# Fitting a minibinder to a group II intron maturase

How does a small protein grip a surface that mixes oily side chains with charged ones? Covering leucines and aromatic rings is favorable, but covering a lysine or glutamate strips away water, a cost that needs repaying. That is the problem on our target, the group II intron reverse transcriptase/maturase of Escherichia coli.

The target sequence: QNLSEAEIVLTFNAEMRGLANYYSLALDMKYKLSKLYFIWQISLFKTLANKRRSSVNKVAKSLRQNNGDLAITVQAKNGSREIEVFKLKHV

Our starting minibinder, 86 residues long: MRRRRRFPLTSASRKLQRMVLRLHRFVLRRLRRQWRRQNKRRVIQILRMSRRVLRSFDFRGREDEAEELIDEVEDLLEEVEEDEDD

A model of the two together, with the target as the first chain:
Amino acid sequence: QNLSEAEIVLTFNAEMRGLANYYSLALDMKYKLSKLYFIWQISLFKTLANKRRSSVNKVAKSLRQNNGDLAITVQAKNGSREIEVFKLKHV
Amino acid sequence: MRRRRRFPLTSASRKLQRMVLRLHRFVLRRLRRQWRRQNKRRVIQILRMSRRVLRSFDFRGREDEAEELIDEVEDLLEEVEEDEDD
């Protein structure tokens, strides 16, 4: 079974969104959430790098958009679409 | 029936698993000591979210640790819910 990059990013996003919601309810320590988010990003980049047989640095650069956000481009039946990487909101 | 196949875990994925488990343990231990001094509805929300996250997060290779922690969360949730003194 070939796991697509779209499935990887969507799964990663869902997990991080759940963690972020949990943190906003449970802890007032934004520092711990930022550390977790950073490791989560590295995990995502390494996972994509393994799939692409590439490096973390190349993956990070390829996902970076002009506005600084991260996204992948996936090919759909009638064209391409972008799937954004979950962005940790500041509060 | 088996679970859906997922991408291979990396060393960063393994570190993330440990951080998530540690976070939930930290919150659980703090709540066990202090929940009576906190808003009961908020405590219930936190415990329910903790259970949901622990059930959905990919803990391949650490399933026993995650299940044990879920059991502990459920035990405290039951204790808090049985306390009906409003």

A structure prediction model supplies every structure and binding outcome here, so nothing is measured. Each trial modifies the working design, the best so far, and is compared with it. Swapped residues always belong to the binder, and the residues they touch to the target.

## 1. Position 57

We begin with Phe57→Met, in a binder loop where the ring rests against Glu15 and Leu19. Predicted affinity decreases. The variant has no reliable placement on the target, so its contacts are unknown. Perhaps a flexible chain cannot replace a broad, rigid ring here.

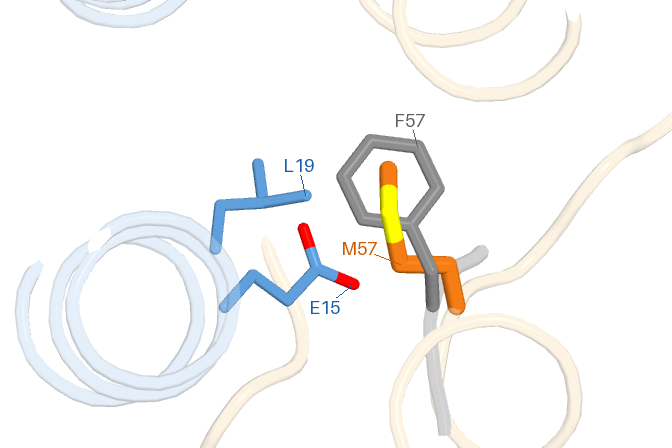
Phe57→Met, overlaid on the earlier pose near Glu15 and Leu19, with the old side chain gray, the new orange and target residues blue. Dashes in these pictures mark polar contacts in a single prediction; the description keeps to bonds found in a majority of the models.

## 2. Positions 8, 24 and 50

Next come Pro8→Arg, His24→Phe and Ser50→Asp. The loop proline has no steady partner, while His24 on helix 1 and Ser50 on helix 2 both touch Tyr22. Predicted affinity decreases sharply, and the pose becomes uncertain. Extra bulk and charge may crowd that tyrosine.

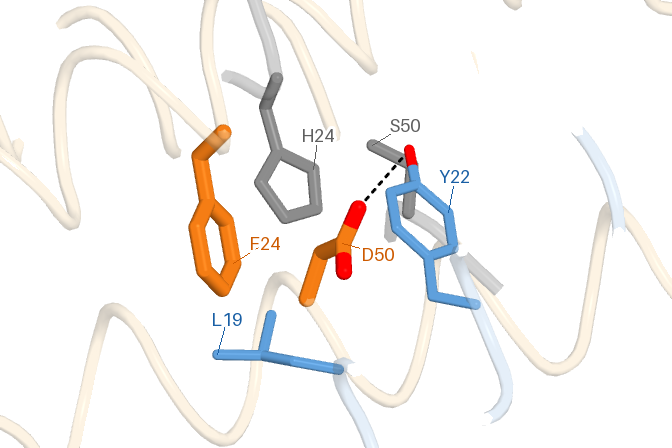
His24→Phe and Ser50→Asp beside target Leu19 and Tyr22.

## 3. Positions 16, 46 and 50

This trial combines Leu16→Met, Ile46→Val and Ser50→Ala. Leu16 lies against Leu36, Ile39 and Trp40, Ile46 against Leu25 and Ala26, and Ser50 against Tyr22. Predicted affinity decreases steeply. No dependable pose emerges, though these mild swaps could together loosen both helices' fit.

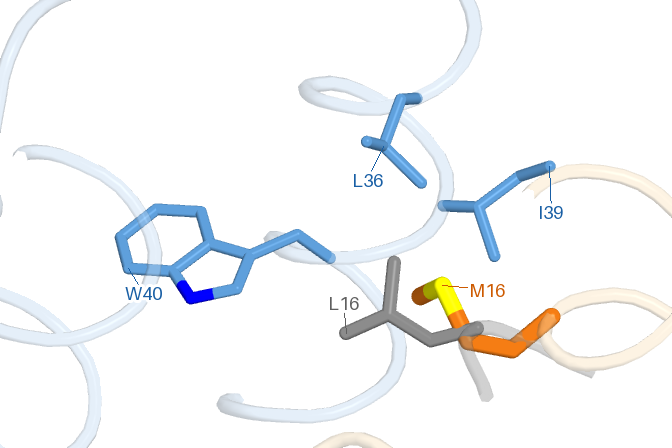
Leu16→Met with target Leu36, Ile39 and Trp40.

## 4. Position 13

Now take Ser13→Ala on helix 1, where serine hydrogen-bonds to Ser43 through both side chain and backbone. Predicted affinity increases, and this becomes the working design. Only the backbone bond remains. Alanine's preference for helices may outweigh the lost hydroxyl.

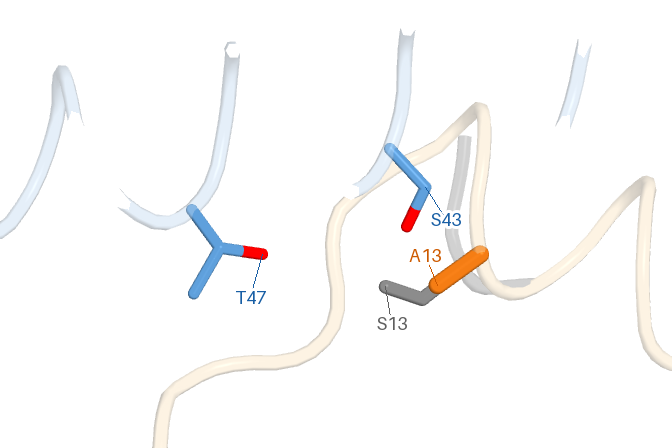
Ser13→Ala near target Ser43 and Thr47.

## 5. Positions 23, 26 and 38

Here we make Leu23→Asp, Phe26→Trp and Gln38→Met. On helix 1, Leu23 touches Tyr22 and Phe26 touches Leu27; Gln38, in a loop, has no steady contact. Predicted affinity increases greatly, and all three swaps are carried forward.

Asp23 forms a salt bridge with Lys32, hydrogen-bonds to Tyr23, and lies against that ring and Met29. Trp26 spans Leu27 and Met29, while Met38 only grazes Leu27. Paired polar groups beside a wider nonpolar cover plausibly explain the gain, though no single swap can claim it.

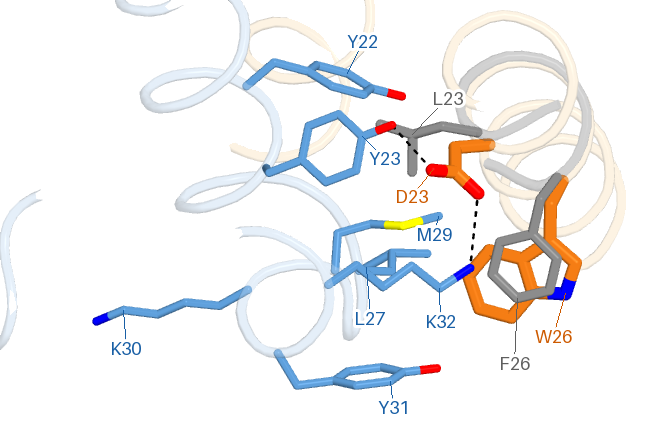
Leu23→Asp and Phe26→Trp among target Tyr22, Tyr23, Leu27, Met29 and Lys32.

## 6. Positions 46, 56 and 58

Consider Ile46→Phe, Ser56→His and Asp58→Tyr. Ile46 now covers Leu25, Ala26 and Leu27; Ser56 brushes Glu15, to which Asp58's backbone hydrogen-bonds. The result is a large decrease in predicted affinity. The Glu15 contacts persist, but Phe46 trades Leu27 for Tyr22, and binder Val27 leaves target Ala26. The ring may disturb the neighboring helix.

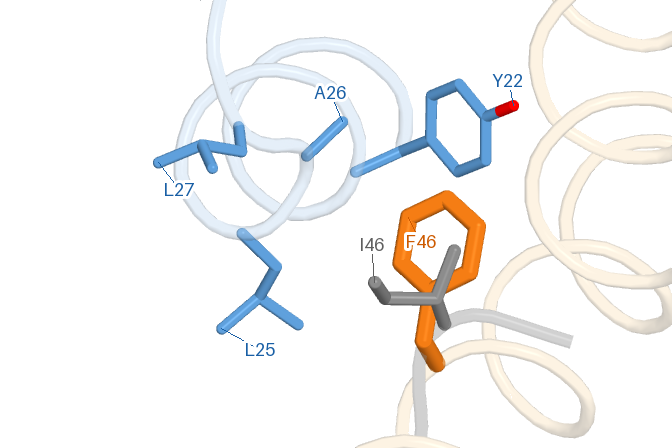
Ile46→Phe with target Tyr22, Leu25, Ala26 and Leu27.

## 7. Positions 7, 16 and 57

The swaps are Phe7→Leu, Leu16→Ile and Phe57→Asp. Phe7, in a loop, touches Ile8, Phe12 and Thr47; Leu16 covers Leu36, Ile39 and Trp40; Phe57 covers Glu15 and Leu19. Predicted affinity decreases markedly. Positions 7 and 57 disengage, and Ile16 misses Leu36. Glu15 probably repels the new aspartate, compounding the lost packing.

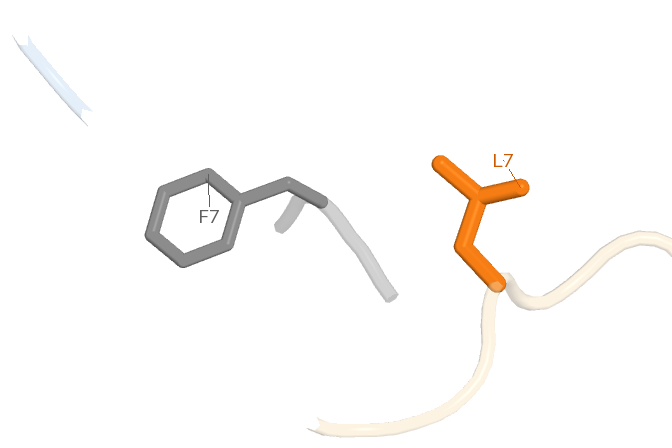
Phe7→Leu, with the old binder overlaid on the new pose and no target residue near enough to draw.

## 8. Positions 6, 16 and 46

We try Arg6→Pro, Leu16→Tyr and Ile46→Val. Arg6 skims Glu15, Leu16 sits in its Leu36, Ile39 and Trp40 patch, and Ile46 spans Leu25 to Leu27. Predicted affinity decreases substantially. Pro6 grazes Leu3, Val46 loses Leu27, and Tyr16 keeps its patch while hydrogen-bonding to Glu15. These contacts do not readily explain so large a drop.

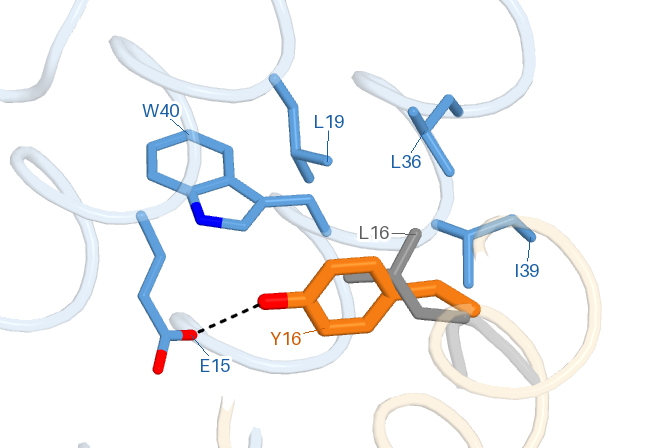
Leu16→Tyr among target Glu15, Leu36, Ile39 and Trp40.

## 9. Positions 7, 16 and 49

Phe7→Tyr, Leu16→Lys and Met49→Phe arrive together. Phe7 and Leu16 occupy the patches around Phe12 and Trp40, respectively, and Met49 on helix 2 touches Asn21, Tyr22 and Leu25. Predicted affinity decreases sharply, leaving no trustworthy pose. Burying lysine's charge among oily side chains is a likely cost.

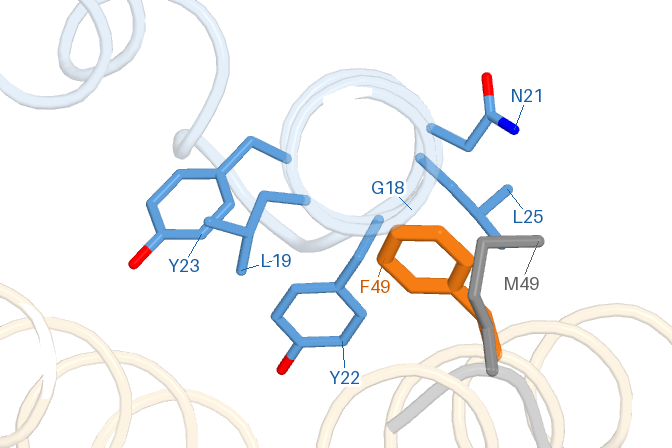
Met49→Phe, overlaid on the earlier pose near target Asn21, Tyr22 and Leu25.

## 10. Position 7

What about Phe7→Glu, replacing the ring that meets Ile8, Phe12 and Thr47? Predicted affinity is essentially unchanged, so we keep the working design. Glutamate retains Ile8 and Thr47 but loses Phe12, suggesting that the contact between the rings is dispensable.

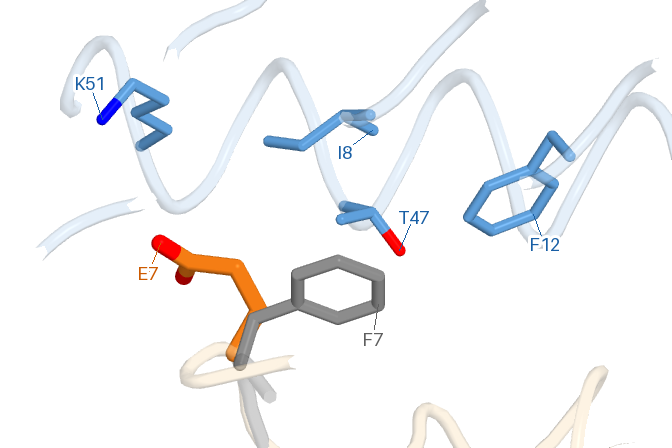
Phe7→Glu near target Ile8, Phe12, Thr47 and Lys51.

## 11. Position 49

We isolate Met49→Phe, where methionine lies along Asn21, Tyr22 and Leu25. Predicted affinity holds about steady, and the swap is not adopted. The ring keeps the same partners, so either large nonpolar side chain seems to serve. It is therefore unlikely to explain trial 9 alone.

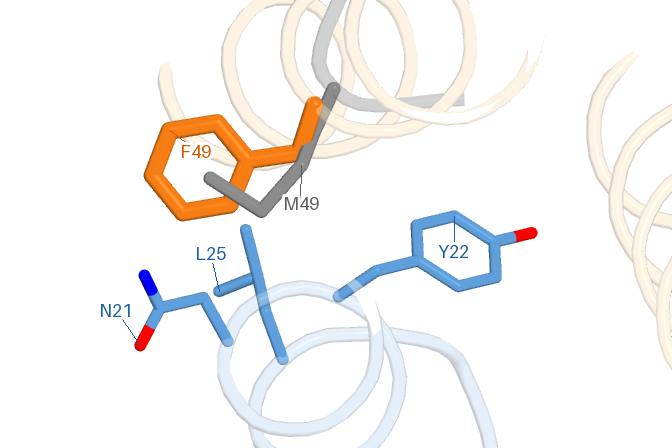
Met49→Phe against target Asn21, Tyr22 and Leu25.

## 12. Positions 23, 30 and 57

Now we make Asp23→Ser, Arg30→Gln and Phe57→Ala. Asp23 pairs with Lys32, Arg30 on helix 1 pairs with Asp28 and touches Leu27, and Phe57 covers Glu15 and Leu19. There is a steep decrease in predicted affinity. The pose is unresolved, but neutral replacements cannot form those salt bridges, and alanine offers little cover.

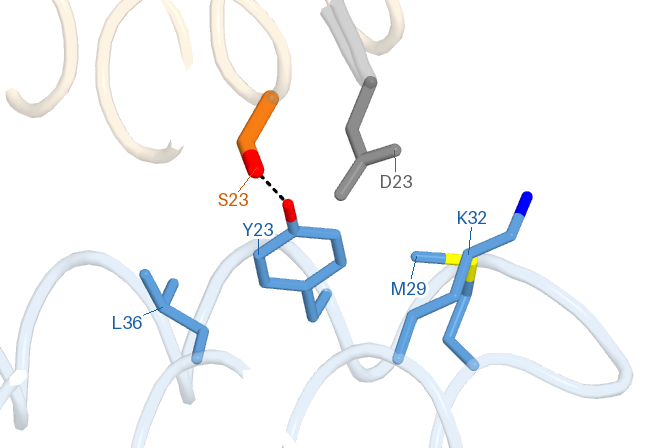
Asp23→Ser near target Tyr23, Met29 and Lys32.

## 13. Positions 23, 49 and 57

Next are Asp23→Leu, Met49→Ala and Phe57→Arg. The old residues bond to Tyr23 and Lys32, line Asn21, Tyr22 and Leu25, and cover Glu15 and Leu19, respectively. Predicted affinity decreases greatly. Leu23 makes only packing contacts, Ala49 keeps just Tyr22, and Arg57 forms a salt bridge with Glu15 but leaves Leu19. The new ion pair apparently cannot repay those losses.

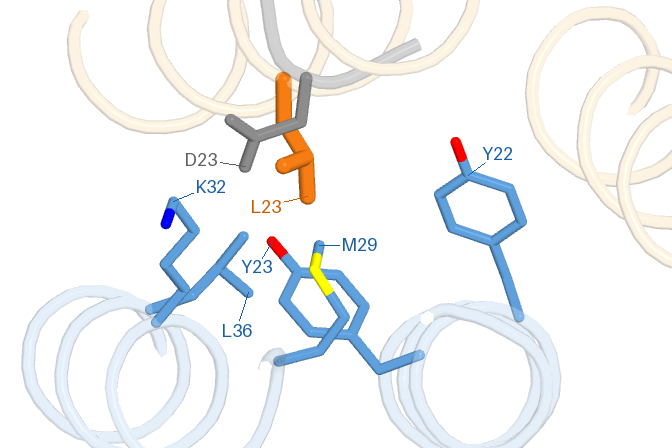
Asp23→Leu among target Tyr23, Met29, Lys32 and Leu36.

## 14. Position 19

Take Met19→Ser, on helix 1, where methionine stretches across Lys35, Leu36 and Ile39. This one swap decreases predicted affinity sharply. The variant cannot be placed with confidence, but short, polar serine presumably leaves that nonpolar surface uncovered.

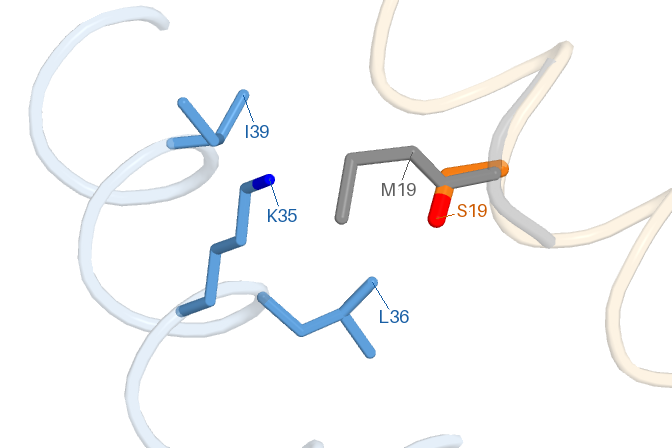
Met19→Ser, overlaid on the earlier pose near target Lys35, Leu36 and Ile39.

## 15. Positions 7, 45 and 46

We combine Phe7→Tyr, Gln45→Asn and Ile46→Ala. Phe7 meets Ile8, Phe12 and Thr47, Gln45 brushes Leu25, and Ile46 spans Leu25 to Leu27. Predicted affinity decreases. Tyr7 keeps its partners and adds Leu3, but Asn45 has no steady contact and Ala46 merely grazes Tyr22. Lost packing on helix 2 is the likelier cause.

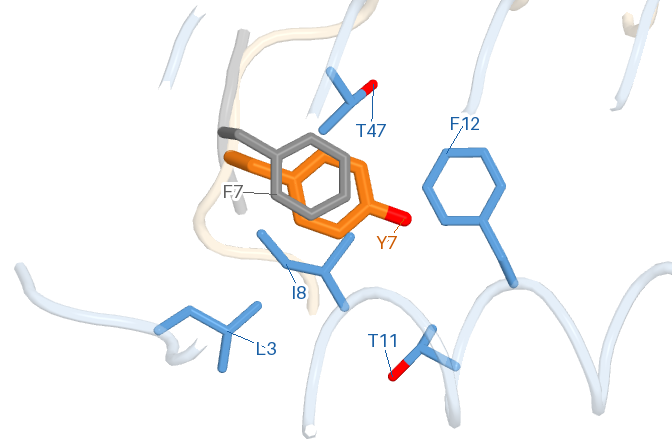
Phe7→Tyr with target Leu3, Ile8, Phe12 and Thr47.

## 16. Position 7

Phe7→His puts a smaller, polar ring where phenylalanine touches Ile8, Phe12 and Thr47. Little changes in predicted affinity, and the working design stands. Histidine keeps Phe12 and Thr47 but loses Ile8, further evidence of a tolerant position.

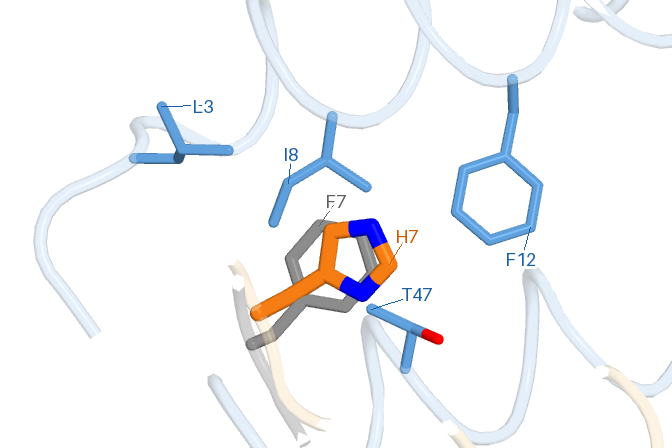
Phe7→His near target Ile8, Phe12 and Thr47.

## 17. Positions 30, 31 and 46

Here we have Arg30→Glu, Leu31→Asn and Ile46→Phe. All three old residues touch Leu27, and Arg30 also pairs with Asp28. Predicted affinity decreases. Glu30 and Asn31 make no steady contacts, while Phe46 again reaches Tyr22 instead of Leu27. Uncovering Leu27 and bringing a negative charge toward Asp28 probably both hurt.

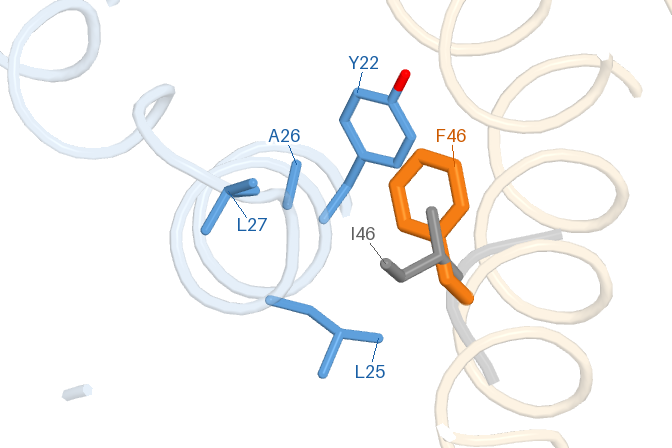
Ile46→Phe beside target Tyr22, Leu25, Ala26 and Leu27.

## 18. Positions 7, 12 and 42

Consider Phe7→Gln, Ala12→Ser and Arg42→Gln. Phe7 sits in the Phe12 patch, Ala12 on helix 1 nestles against Ile42 and Ser43, and Arg42 on helix 2 skims Leu25 and Leu27. Predicted affinity decreases by a wide margin. Gln7 and Ser12 disengage, and Gln42 only brushes Asn21. A hydroxyl may suit alanine's snug site poorly, though that swap is not isolated.

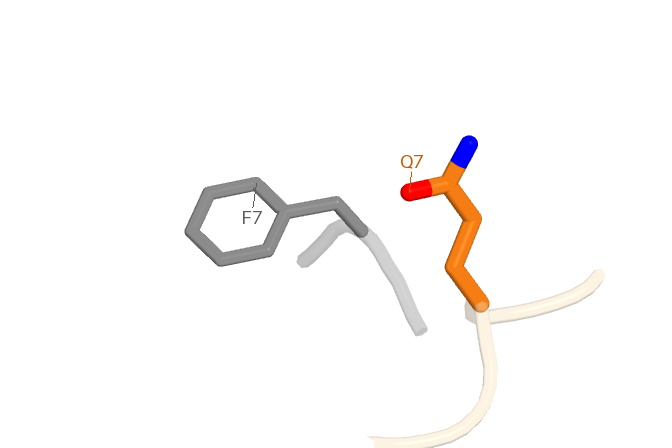
Phe7→Gln, with the old binder overlaid on the new pose and no target residue within drawing range.

## 19. Positions 13, 23 and 26

We make Ala13→Asp, Asp23→Leu and Trp26→Arg. Ala13 now only grazes Ser43, Asp23 bonds to Tyr23 and Lys32, and Trp26 covers Leu27 and Met29. Predicted affinity decreases steeply. Asp13 hydrogen-bonds to Ser43, but Leu23 loses both polar links, and Arg26 leaves Leu27 and approaches Lys32. That lysine has traded a partner for a like charge, a probable penalty.

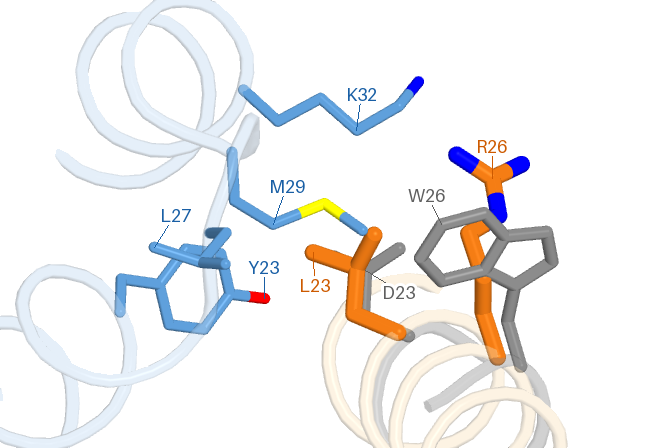
Asp23→Leu and Trp26→Arg near target Tyr23, Leu27, Met29 and Lys32.

## What this target wants

The best design comes from trial 5 and carries Ser13→Ala, Leu23→Asp, Phe26→Trp and Gln38→Met. Its modelled interface is confident, and its predicted affinity is far above that of the start.

Its sequence: MRRRRRFPLTSAARKLQRMVLRDHRWVLRRLRRQWRRMNKRRVIQILRMSRRVLRSFDFRGREDEAEELIDEVEDLLEEVEEDEDD

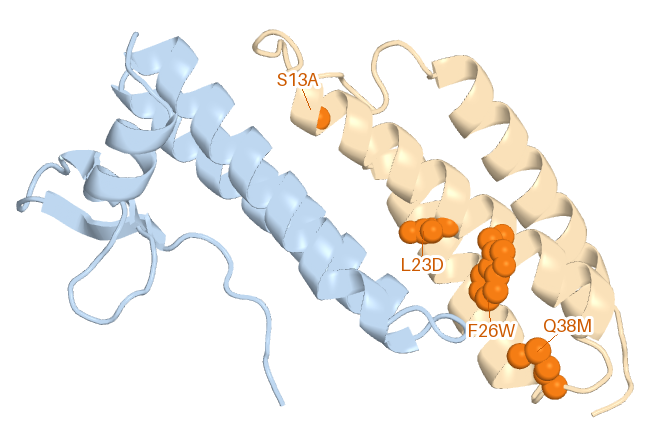
The final complex, with the target pale blue, the binder pale orange and side chains changed from the start as orange spheres.

The predictions favor nonpolar cover with matched charges alongside. Single swaps give the clearest evidence: the binder does better with a long nonpolar side chain at 19, a ring at 57 and alanine at 13. Position 49 accepts methionine or phenylalanine, and position 7 tolerates glutamate or histidine.

Combined swaps suggest, less firmly, keeping binder Leu16 on the target's Trp40 patch, and binder Trp26, Leu31 and Ile46 around target Leu27. They also favor binder Asp23 facing target Lys32 and Tyr23, and binder Arg30 facing target Asp28.

The predictions argue against shrinking the central nonpolar side chains, burying unpaired charge, or giving up packing for a new polar bond.